Target, an SCP2 domain-containing protein from Eubacteriales: MTYAEFFSEIKGKFMEADVSDISEHLAYQFNIVGEAEGIFYVEVKDGAICVEPYEYFDRDAMFTGKAETFMKIAAGKLDPVLAVTLQKLKVEGDIGKALRLKEFIDKKSNSDNES

Starting antibody Fv, numbered sequentially along each chain: VH: DVQLQESGPSLVKPSQTLSLTCSVTGDSVTDNSYSWIRKFPGNRLEYMGYVDDDGDIFYNPSLKSRISITRDTSKNQYYLDLNSVTTEDTATYYCANIDLYYWGQGTLVTVSA VL: DIVLTQSPATLSVTPGNSVSLSCRASQSVFLLVHWYQQKSHESPRLLIKYSSELFSGIPSRFRGRGRGTRFRLSINSVETEDFGMYFCQQVSVEPLTFGGGTKLEIK

This is the structural model for those sequences.
């Protein structure tokens, strides 16, 4: 899997998140190591989400891991907090705001139940 | 939906190797990571270890010299081998996913002469 | 290894009453404790993640709290299906150790 293929897949997953009721400005940096090496950021601002393959210097939290780890988390096959415990995912910065990202992913799953 | 099922012998003699199989349905072992947990008489649980498709392995240090966890992708199965067993290895053995959300039904293995 | 000590070992309760089960870690594990229920002849079932997060499908009468070294699982208005074993697990440092369990039984 190339970085371009990985980024396209992950961007698609993030763009599915419903962040319309989020009033905070949140910024997350992602560092992909190993195969598909690269970086991207996710920004939540004014109820909108932006995902770009660039560095975000004033980020709230930064995540480092292999592409496979992020794909397993996105597929719901690995709990992201457990991934940190098992040292498959490194988190730096504001841990509380890092946990907010997990909430965005879980919120998408619950929205299907309310329709 | 994901289902896990343990299989193997219910009786093993001391000093032999305990070998168990976990069959996975509704998911693929090539894209996932799986664990073995055991429950001793008296209700003590022990996390034995995991293996994943990246080649990452963890074995509980208490078992490190005796335990092996492997998989066969063509059969969608993963395995536990525990060498040189004693009566203290008598337990109910469970397979589970790495997050411990899905568990097999468990299989009792008795180690007795 | 991090030792988790659960108390009491056995807790007898009349249905309708509330209970609190304790789990103490030998060193700080922050919020990284899970709680499991295991009824007779069943596999363990995840109840609470990360000290206080109720797992999907678990009744709201279950509540977790705690951080550091002291954790509690509360069951408000115990129902007859709640009797069985309860285990805490730390997920801070490998090996991911479990407590010794608390048996919840009918009084």
């Amino acid at each position: 899997m190339t970085y371009a293929e990985f980024f396209s897949e992950i961007k698609g997953k993030f763009m599915e998140a419903d962040v319309s009721d989020i009033s905070e400005h949140l910024a997350y940096q992602f560092n992909i190591v190993g195969e598909a090496e690269g970086i991207f950021y996710v920004e939540v601002k004014d109820g909108a989400i932006c995902v770009e393959p660039y560095e975000y210097f004033d980020r709230d939290a930064m995540f480092t891991g292999k592409a496979e780890t992020f794909m397993k988390i996105a597929a719901g096959k690995l709990d992201p907090v457990l991934a940190v415990t098992l040292q498959k995912l490194k988190v730096e910065g504001d841990i509380g705001k890092a946990l907010r990202l997990k909430e965005f992913i879980d919120k998408k799953s619950n929205s299907d139940n309310e329709s | 939906d994901v289902q896990l099922q343990e299989s193997g012998p219910s009786l093993v003699k001391p000093s032999q190797t305990l070998s168990l199989t976990c069959s996975v349905t509704g998911d693929s072992v090539t894209d996932n990571s799986y664990s073995w947990i055991r429950k001793f008489p008296g209700n003590r649980l022990e996390y034995m270890g995991y293996v994943d498709d990246d080649g990452d392995i963890f074995y509980n240090p208490s078992l490190k010299s005796r335990i092996s966890i492997t998989r066969d992708t063509s059969k969608n199965q993963y395995y536990l081998d525990l060498n040189s067993v004693t009566t203290e290895d008598t337990a109910t053995y469970y397979c589970a996913n790495i997050d411990l959300y899905y568990w097999g039904q468990g299989t009792l293995v008795t180690v007795s002469a | 290894d991090i030792v988790l000590t659960q108390s009491p070992a056995t807790l007898s309760v009349t249905p309708g009453n509330s209970v609190s089960l304790s789990c103490r870690a030998s060193q700080s594990v922050f919020l990284l404790v899970h709680w499991y229920q295991q009824k007779s002849h069943e596999s363990p079932r995840l109840l609470i993640k990360y000290s206080s997060e109720l797992f999907s499908g678990i009744p709201s009468r279950f509540r977790g709290r705690g951080r550091g070294t002291r954790f509690r699982l509360s069951i408000n208005s115990v129902e007859t299906e709640d009797f069985g074993m309860y285990f805490c697990q730390q997920v801070s440092v490998e090996p991911l150790t479990f407590g010794g369990g608390t048996k919840l039984e009918i009084k």

All structures and binding outcomes here are computed predictions, not measurements.

## Design 1

With heavy-chain Asp52→Ser and Asp99→Asn, predicted binding surpasses that of the starting antibody, the first reference. In CDR-H2, Ser52 gives up a salt bridge to target Lys88. In CDR-H3, Asp99 lay against target Leu82, whereas Asn99 meets Leu78 and Asp79 and hydrogen-bonds to the Asp79 backbone. Removing a negative charge beside that acid may help, though neither mutation is tested alone. This becomes the reference.

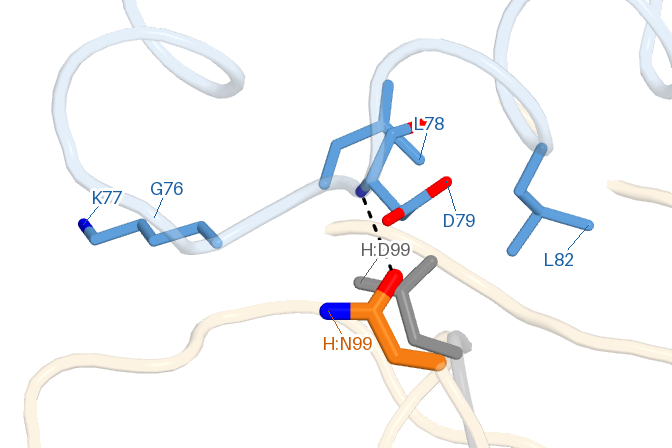
Heavy-chain Asp99→Asn, old side chain gray and new orange, with target Lys77, Leu78, Asp79 and Leu82 in blue. In every panel, a dashed line is a polar contact in that particular model; the description keeps to bonds found in a majority of the models.

## Design 2

Once heavy-chain Ile98→Met is introduced, the predicted interaction weakens sharply. This CDR-H3 isoleucine rested on target Leu86. Methionine is also hydrophobic, but longer and more flexible, and the variant has no reliable pose to explain the loss.

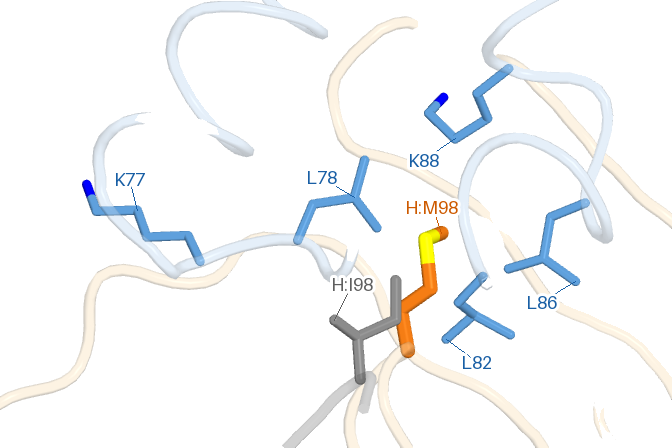
Heavy-chain Ile98→Met with target Leu78, Leu82, Leu86 and Lys88.

## Design 3

Heavy-chain Ile98→Met returns, now with light-chain Leu31→Tyr. The predicted verdict is a gain, and both are kept. Met98 touches target Leu78, Leu86 and Lys88. In CDR-L1, Leu31 had no stable partner, while Tyr31 lies against target Leu99 and Glu103 and hydrogen-bonds to the latter. Only Tyr31 separates this from Design 2, so it accounts for the recovery, perhaps by anchoring the light chain to a helix.

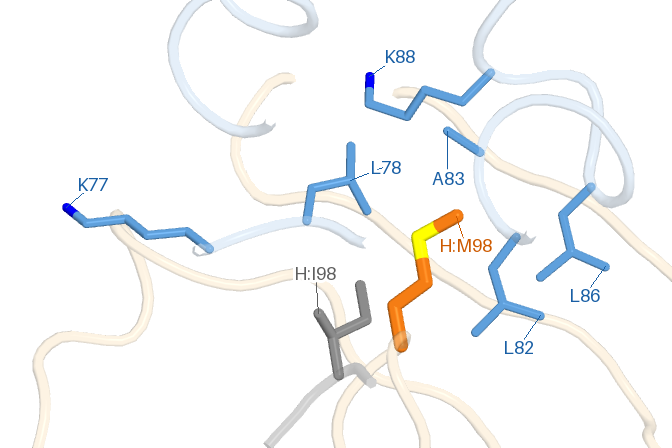
Heavy-chain Ile98→Met with target Leu78, Leu82, Ala83, Leu86 and Lys88.

## Design 4

Engineered into the reference, heavy-chain Asp54→Glu and light-chain Tyr31→Trp greatly loosen predicted binding. Asp54, in CDR-H2, formed salt bridges with target Lys66 and Lys88 while lying near Glu68, and Tyr31 held target Leu99 and Glu103. Both replacements are larger, but without a dependable pose the cause stays open.

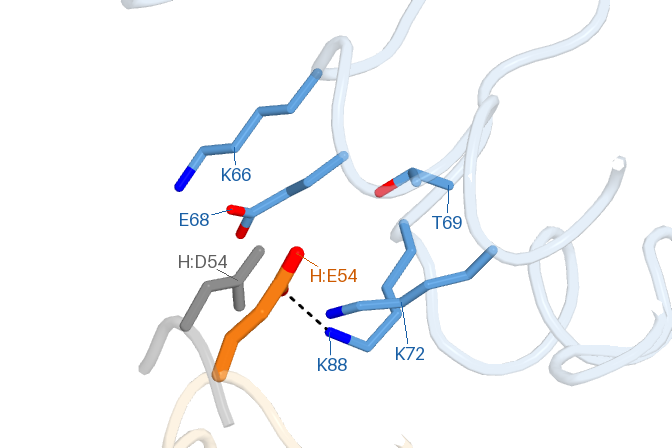
Heavy-chain Asp54→Glu with target Lys66, Glu68, Lys72 and Lys88.

## Design 5

Modeling suggests that, with heavy-chain Met98→Phe and light-chain Tyr50→Leu, the binder loses much of its affinity. No convincing pose emerges. Phenylalanine is stiffer than the methionine that fitted against target Leu78 and Leu86. Leucine cannot make the hydrogen bond from CDR-L2 Tyr50 to target Asp79. Either could matter.

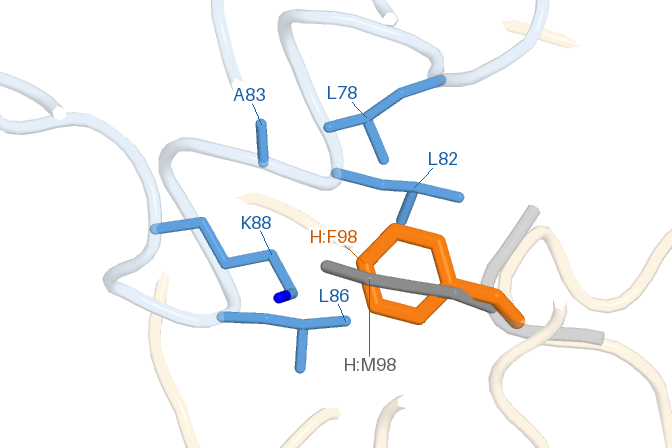
Heavy-chain Met98→Phe with target Leu78, Leu82, Leu86 and Lys88.

## Design 6

According to the prediction, the light-chain Leu32→Trp and Tyr50→Lys variant binds far worse than the reference. Leu32, in CDR-L1, touched target Val81 and Leu99, and Tyr50 touched Val81 and Lys102. Tryptophan may crowd this patch, and lysine may repel Lys102, but the pose is too uncertain to tell.

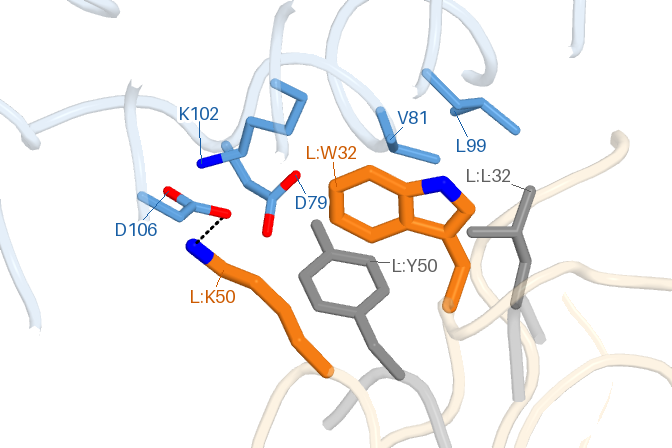
Light-chain Tyr50→Lys and Leu32→Trp with target Asp79, Val81, Leu99 and Lys102.

## Design 7

With light-chain Tyr50→His and Leu96→Phe, predicted binding trails far behind the reference, again without a trustworthy pose. Histidine offers a smaller ring to target Val81 and Lys102. Leu96, in CDR-L3, nestled against target Leu82, Thr85 and Leu86, where phenylalanine might be too bulky.

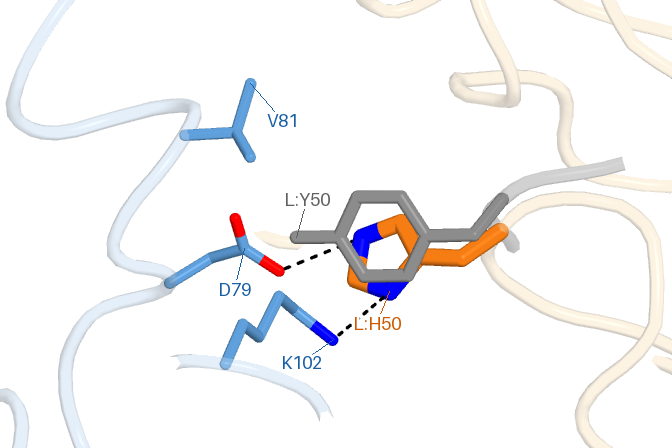
Light-chain Tyr50→His with target Asp79, Val81 and Lys102.

## Design 8

Once heavy-chain Asp53→Arg and Asn99→Arg are introduced, the modeled interaction becomes much weaker. Asp53, in CDR-H2, paired with target Lys72, which arginine would tend to repel. Asn99 hydrogen-bonded to the backbone of target Lys77 and Asp79, a fit that a long side chain may spoil. No credible pose is available to check either idea.

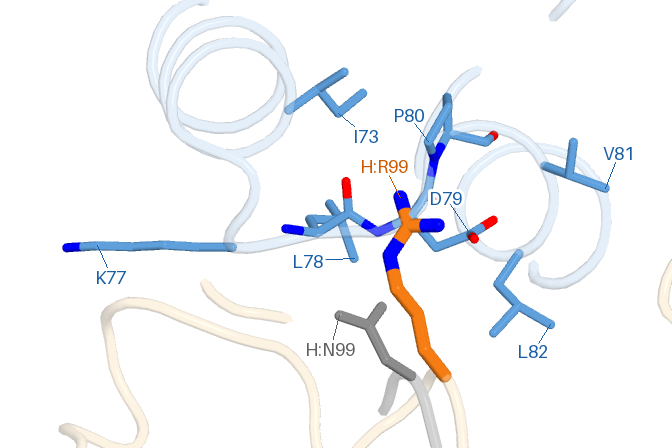
Heavy-chain Asn99→Arg, laid onto the reference's pose, with target Lys77, Leu78, Asp79 and Leu82.

## Design 9

Next come heavy-chain Tyr50→Ile and light-chain Glu94→Arg. The computed verdict is a gain, and both carry forward. In CDR-H2, Ile50 stays against target Leu86 but loses tyrosine's hydrogen bond to that backbone and its contact with Lys88. In CDR-L3, Glu94 hydrogen-bonded to target Gln87; Arg94 lies along Thr85 and Gln87 and bonds to the Thr85 backbone.

Elsewhere, heavy-chain Ser52 reaches target Leu86, heavy-chain Met98 reaches Leu82, and light-chain Phe30 reaches Gly96. The pair may let the antibody settle more snugly.

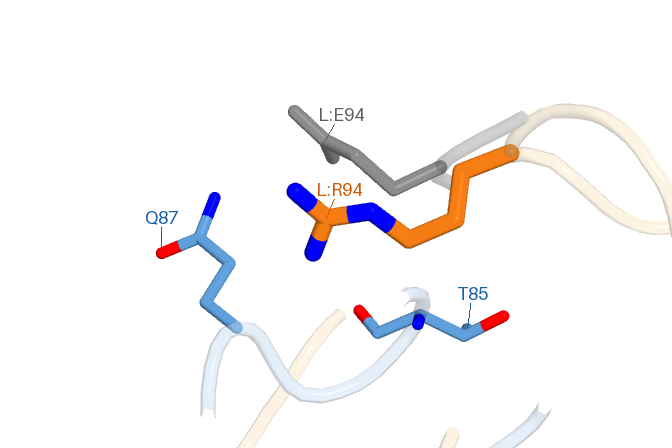
Light-chain Glu94→Arg with target Thr85 and Gln87.

## Design 10

Placed in the reference, light-chain Lys49→Tyr loosens predicted binding. This framework lysine only grazed target Asp79, and tyrosine finds no lasting contact. The positive charge may be useful near that acid even without a steady salt bridge.

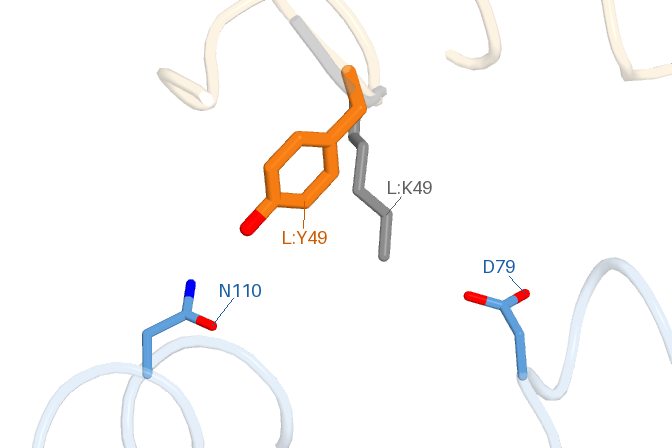
Light-chain Lys49→Tyr with target Asp79 and Asn110.

## Design 11

Modeling suggests that heavy-chain Asn99→Glu with light-chain Tyr31→Ile costs a great deal of affinity. Asn99 only brushed target Asp79 and Leu82 in this reference. Glu99 contacts both and bonds to the Asp79 backbone, but brings negative charge back beside it. Ile31 loses tyrosine's hold on target Leu99 and Glu103, and light-chain Leu32 also leaves Leu99. Both mutations could contribute.

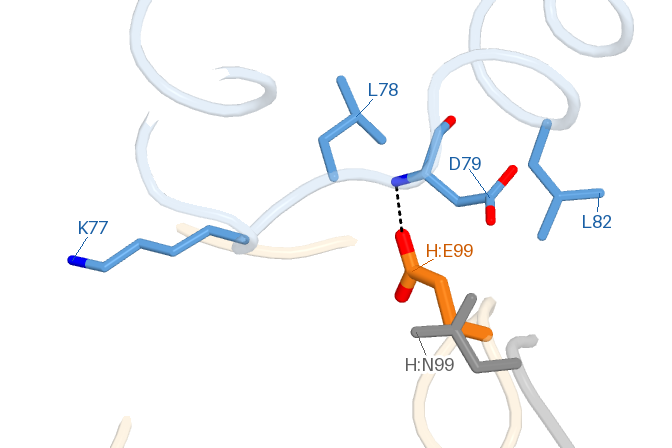
Heavy-chain Asn99→Glu with target Lys77, Leu78, Asp79 and Leu82.

## Design 12

The light-chain Tyr31→Phe variant is predicted to bind about as well as the reference. Phenylalanine loses the hydrogen bond that Tyr31 here makes to the target Leu99 backbone, yet still covers Leu99 and Glu103 and adds Lys102. The ring therefore seems to matter more than the hydroxyl. Tyr31 stays.

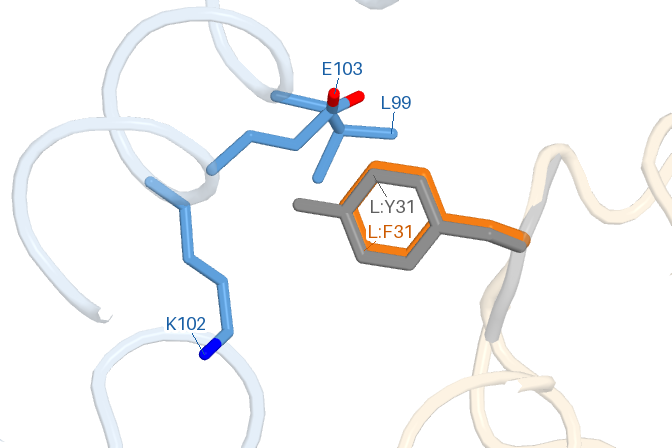
Light-chain Tyr31→Phe with target Leu99, Lys102 and Glu103.

## Design 13

With light-chain Tyr31→Trp and Arg94→Tyr, computed binding falls well short of the reference. Trp31 contacts target Leu99, Lys102 and Glu103 and hydrogen-bonds to Glu103. Tyr94 still touches target Thr85, but loses the backbone bond and Gln87. Heavy-chain Ser52 also leaves target Leu86, and light-chain Tyr50 leaves Val81. Losing arginine is a plausible cause, though the larger ring at 31 could also displace the binder.

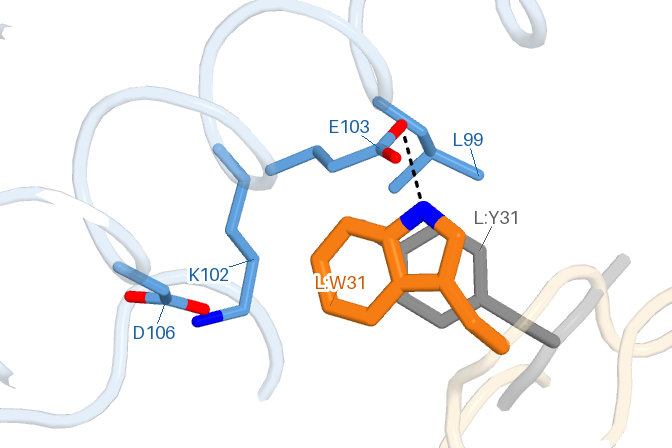
Light-chain Tyr31→Trp with target Leu99, Lys102, Glu103 and Asp106.

## Design 14

Once light-chain Tyr50→His and Arg94→Thr are introduced, the predicted interaction weakens markedly. His50 hydrogen-bonds to target Asp79 and Lys102 but lacks tyrosine's packing against them and Val81. The short Thr94 keeps only a contact with target Thr85. Hydrogen bonds apparently cannot replace the surface lost at the two sites.

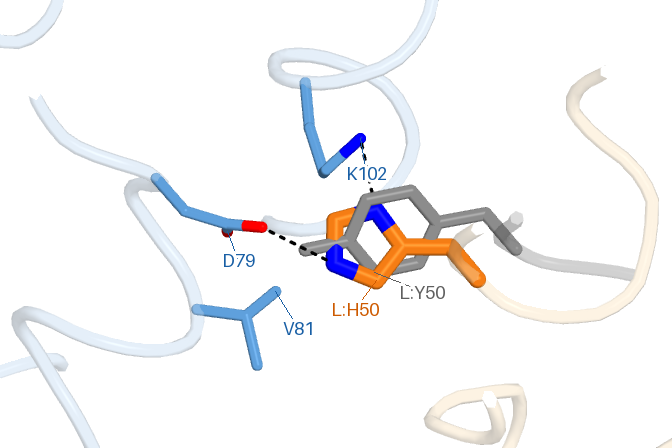
Light-chain Tyr50→His with target Asp79, Val81 and Lys102.

## Design 15

Light-chain Tyr50→Ser is tried alone. The predicted verdict is a large loss. Serine gives up target Asp79 and Val81 and scarcely reaches Lys102. Light-chain Lys49 gains a salt bridge to target Asp79, without making up the difference. This isolates Tyr50, whose long ring and hydroxyl seem suited to covering a nonpolar spot while bonding to an acid.

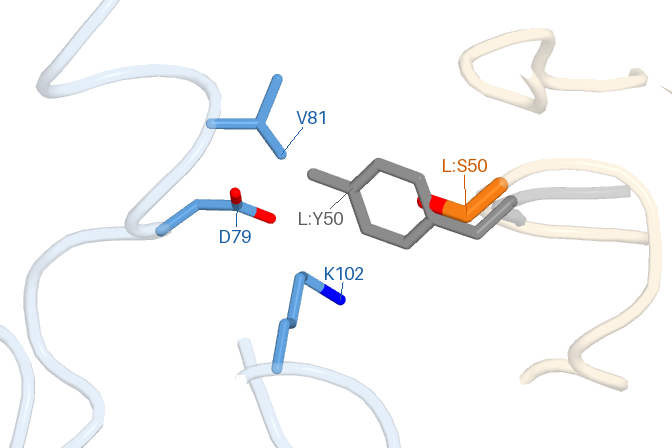
Light-chain Tyr50→Ser with target Asp79, Val81 and Lys102.

## Design 16

Built into the reference, heavy-chain Ser33→Ala tightens predicted binding and is kept. In CDR-H1, serine only skimmed target Leu82 and Leu86, while alanine sits against Leu86. Removing a hydroxyl probably suits these leucines, which offer no polar side chain to pair with it.

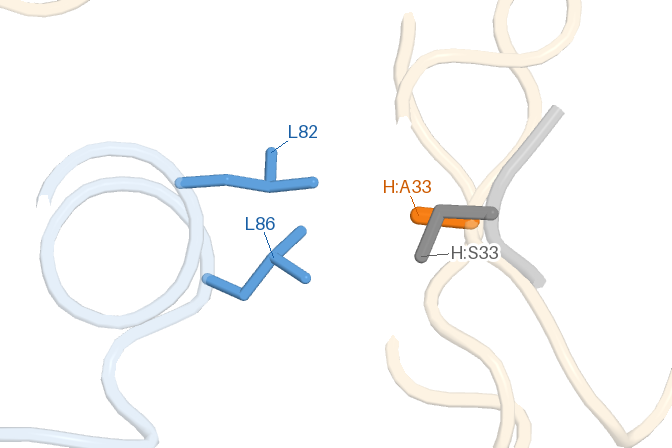
Heavy-chain Ser33→Ala with target Leu82 and Leu86.

## Design 17

Modeling suggests that, with heavy-chain Ile50→Tyr and light-chain Phe30→Tyr, the binder loses affinity. In CDR-L1, Tyr30 keeps phenylalanine's contacts with target Ile95, Gly96 and Leu99. Heavy-chain Tyr50 rests on target Leu86 and bonds to the Thr85 backbone, where isoleucine made only light contact. However, heavy-chain Ser52 and Phe58 lose Leu86, and Phe58 loses Gln87, so the ring at 50 may displace its neighbors.

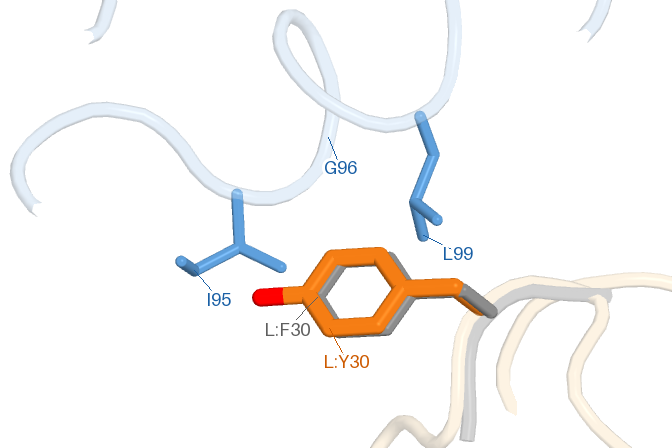
Light-chain Phe30→Tyr with target Ile95, Gly96 and Leu99.

## Design 18

According to the prediction, restoring both starting residues through heavy-chain Ile50→Tyr and Ser52→Asp gives far worse binding than the reference. Tyr50 bonds to the target Leu86 backbone and touches Leu86 and Lys88. Asp52 trades serine's contact with Leu86 for a salt bridge to Lys88. These added contacts do not explain the loss, though burying a charge near Leu86 could be costly.

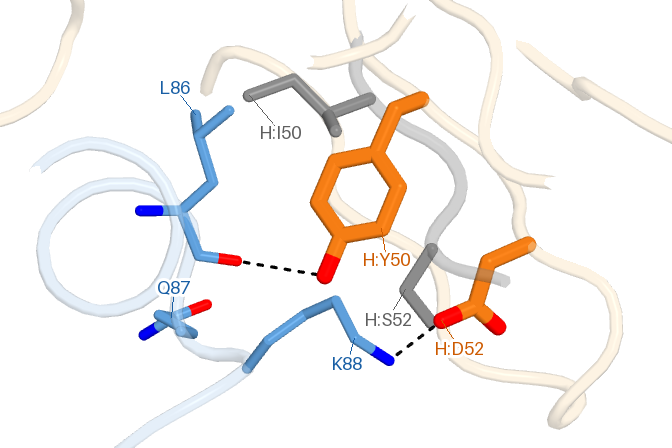
Heavy-chain Ile50→Tyr and Ser52→Asp, with the reference laid onto the new pose, beside target Leu86, Gln87 and Lys88.

## The final design

Design 16 is the best overall, with a confidently modeled interface and far better predicted binding than the start. It carries heavy-chain Ser33→Ala, Tyr50→Ile, Asp52→Ser, Ile98→Met and Asp99→Asn, and light-chain Leu31→Tyr and Glu94→Arg.

Final sequence: VH: DVQLQESGPSLVKPSQTLSLTCSVTGDSVTDNAYSWIRKFPGNRLEYMGIVSDDGDIFYNPSLKSRISITRDTSKNQYYLDLNSVTTEDTATYYCANMNLYYWGQGTLVTVSA VL: DIVLTQSPATLSVTPGNSVSLSCRASQSVFYLVHWYQQKSHESPRLLIKYSSELFSGIPSRFRGRGRGTRFRLSINSVETEDFGMYFCQQVSVRPLTFGGGTKLEIK

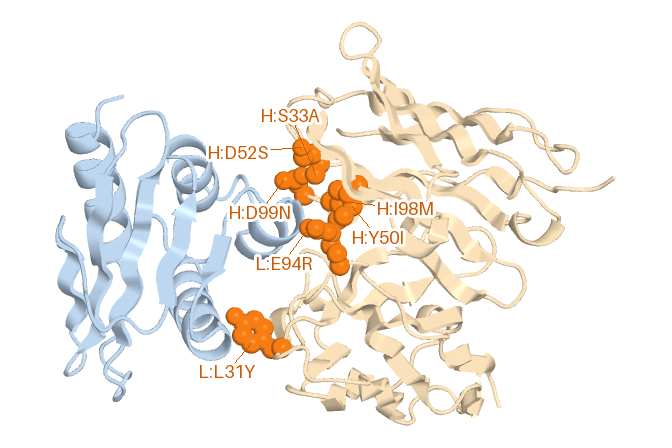
The final complex, target pale blue and binder pale orange, with side chains that differ from the start as orange spheres.

## What this target wants

Around target Leu82 and Leu86, the predictions favor uncharged, modestly sized heavy-chain residues: Ala33, Ile50 and Ser52, backed by Phe58 and by Met98, which is favored only alongside light-chain Tyr31. Neutral heavy-chain Asn99 sits near target Asp79, while heavy-chain Asp53 and Asp54 pair with the target's Lys72 and Lys88 region.

In the light chain, they favor Tyr50 across target Asp79, Val81 and Lys102, with Lys49 nearby. Tyrosine or phenylalanine at light-chain 31, flanked by hydrophobic Phe30 and Leu32, covers target Leu99. Light-chain Arg94 reaches along target Thr85 and Gln87.

The clearest changes to avoid are shrinking light-chain Tyr50 and exchanging light-chain Lys49 for tyrosine. Tryptophan at light-chain 31, charge at heavy-chain 52 or 99, tyrosine at heavy-chain 50 and replacement of light-chain Arg94 are also disfavored, though only on evidence from paired mutations. An extra hydrogen bond or salt bridge does not reliably improve predicted binding when nearby packing is lost.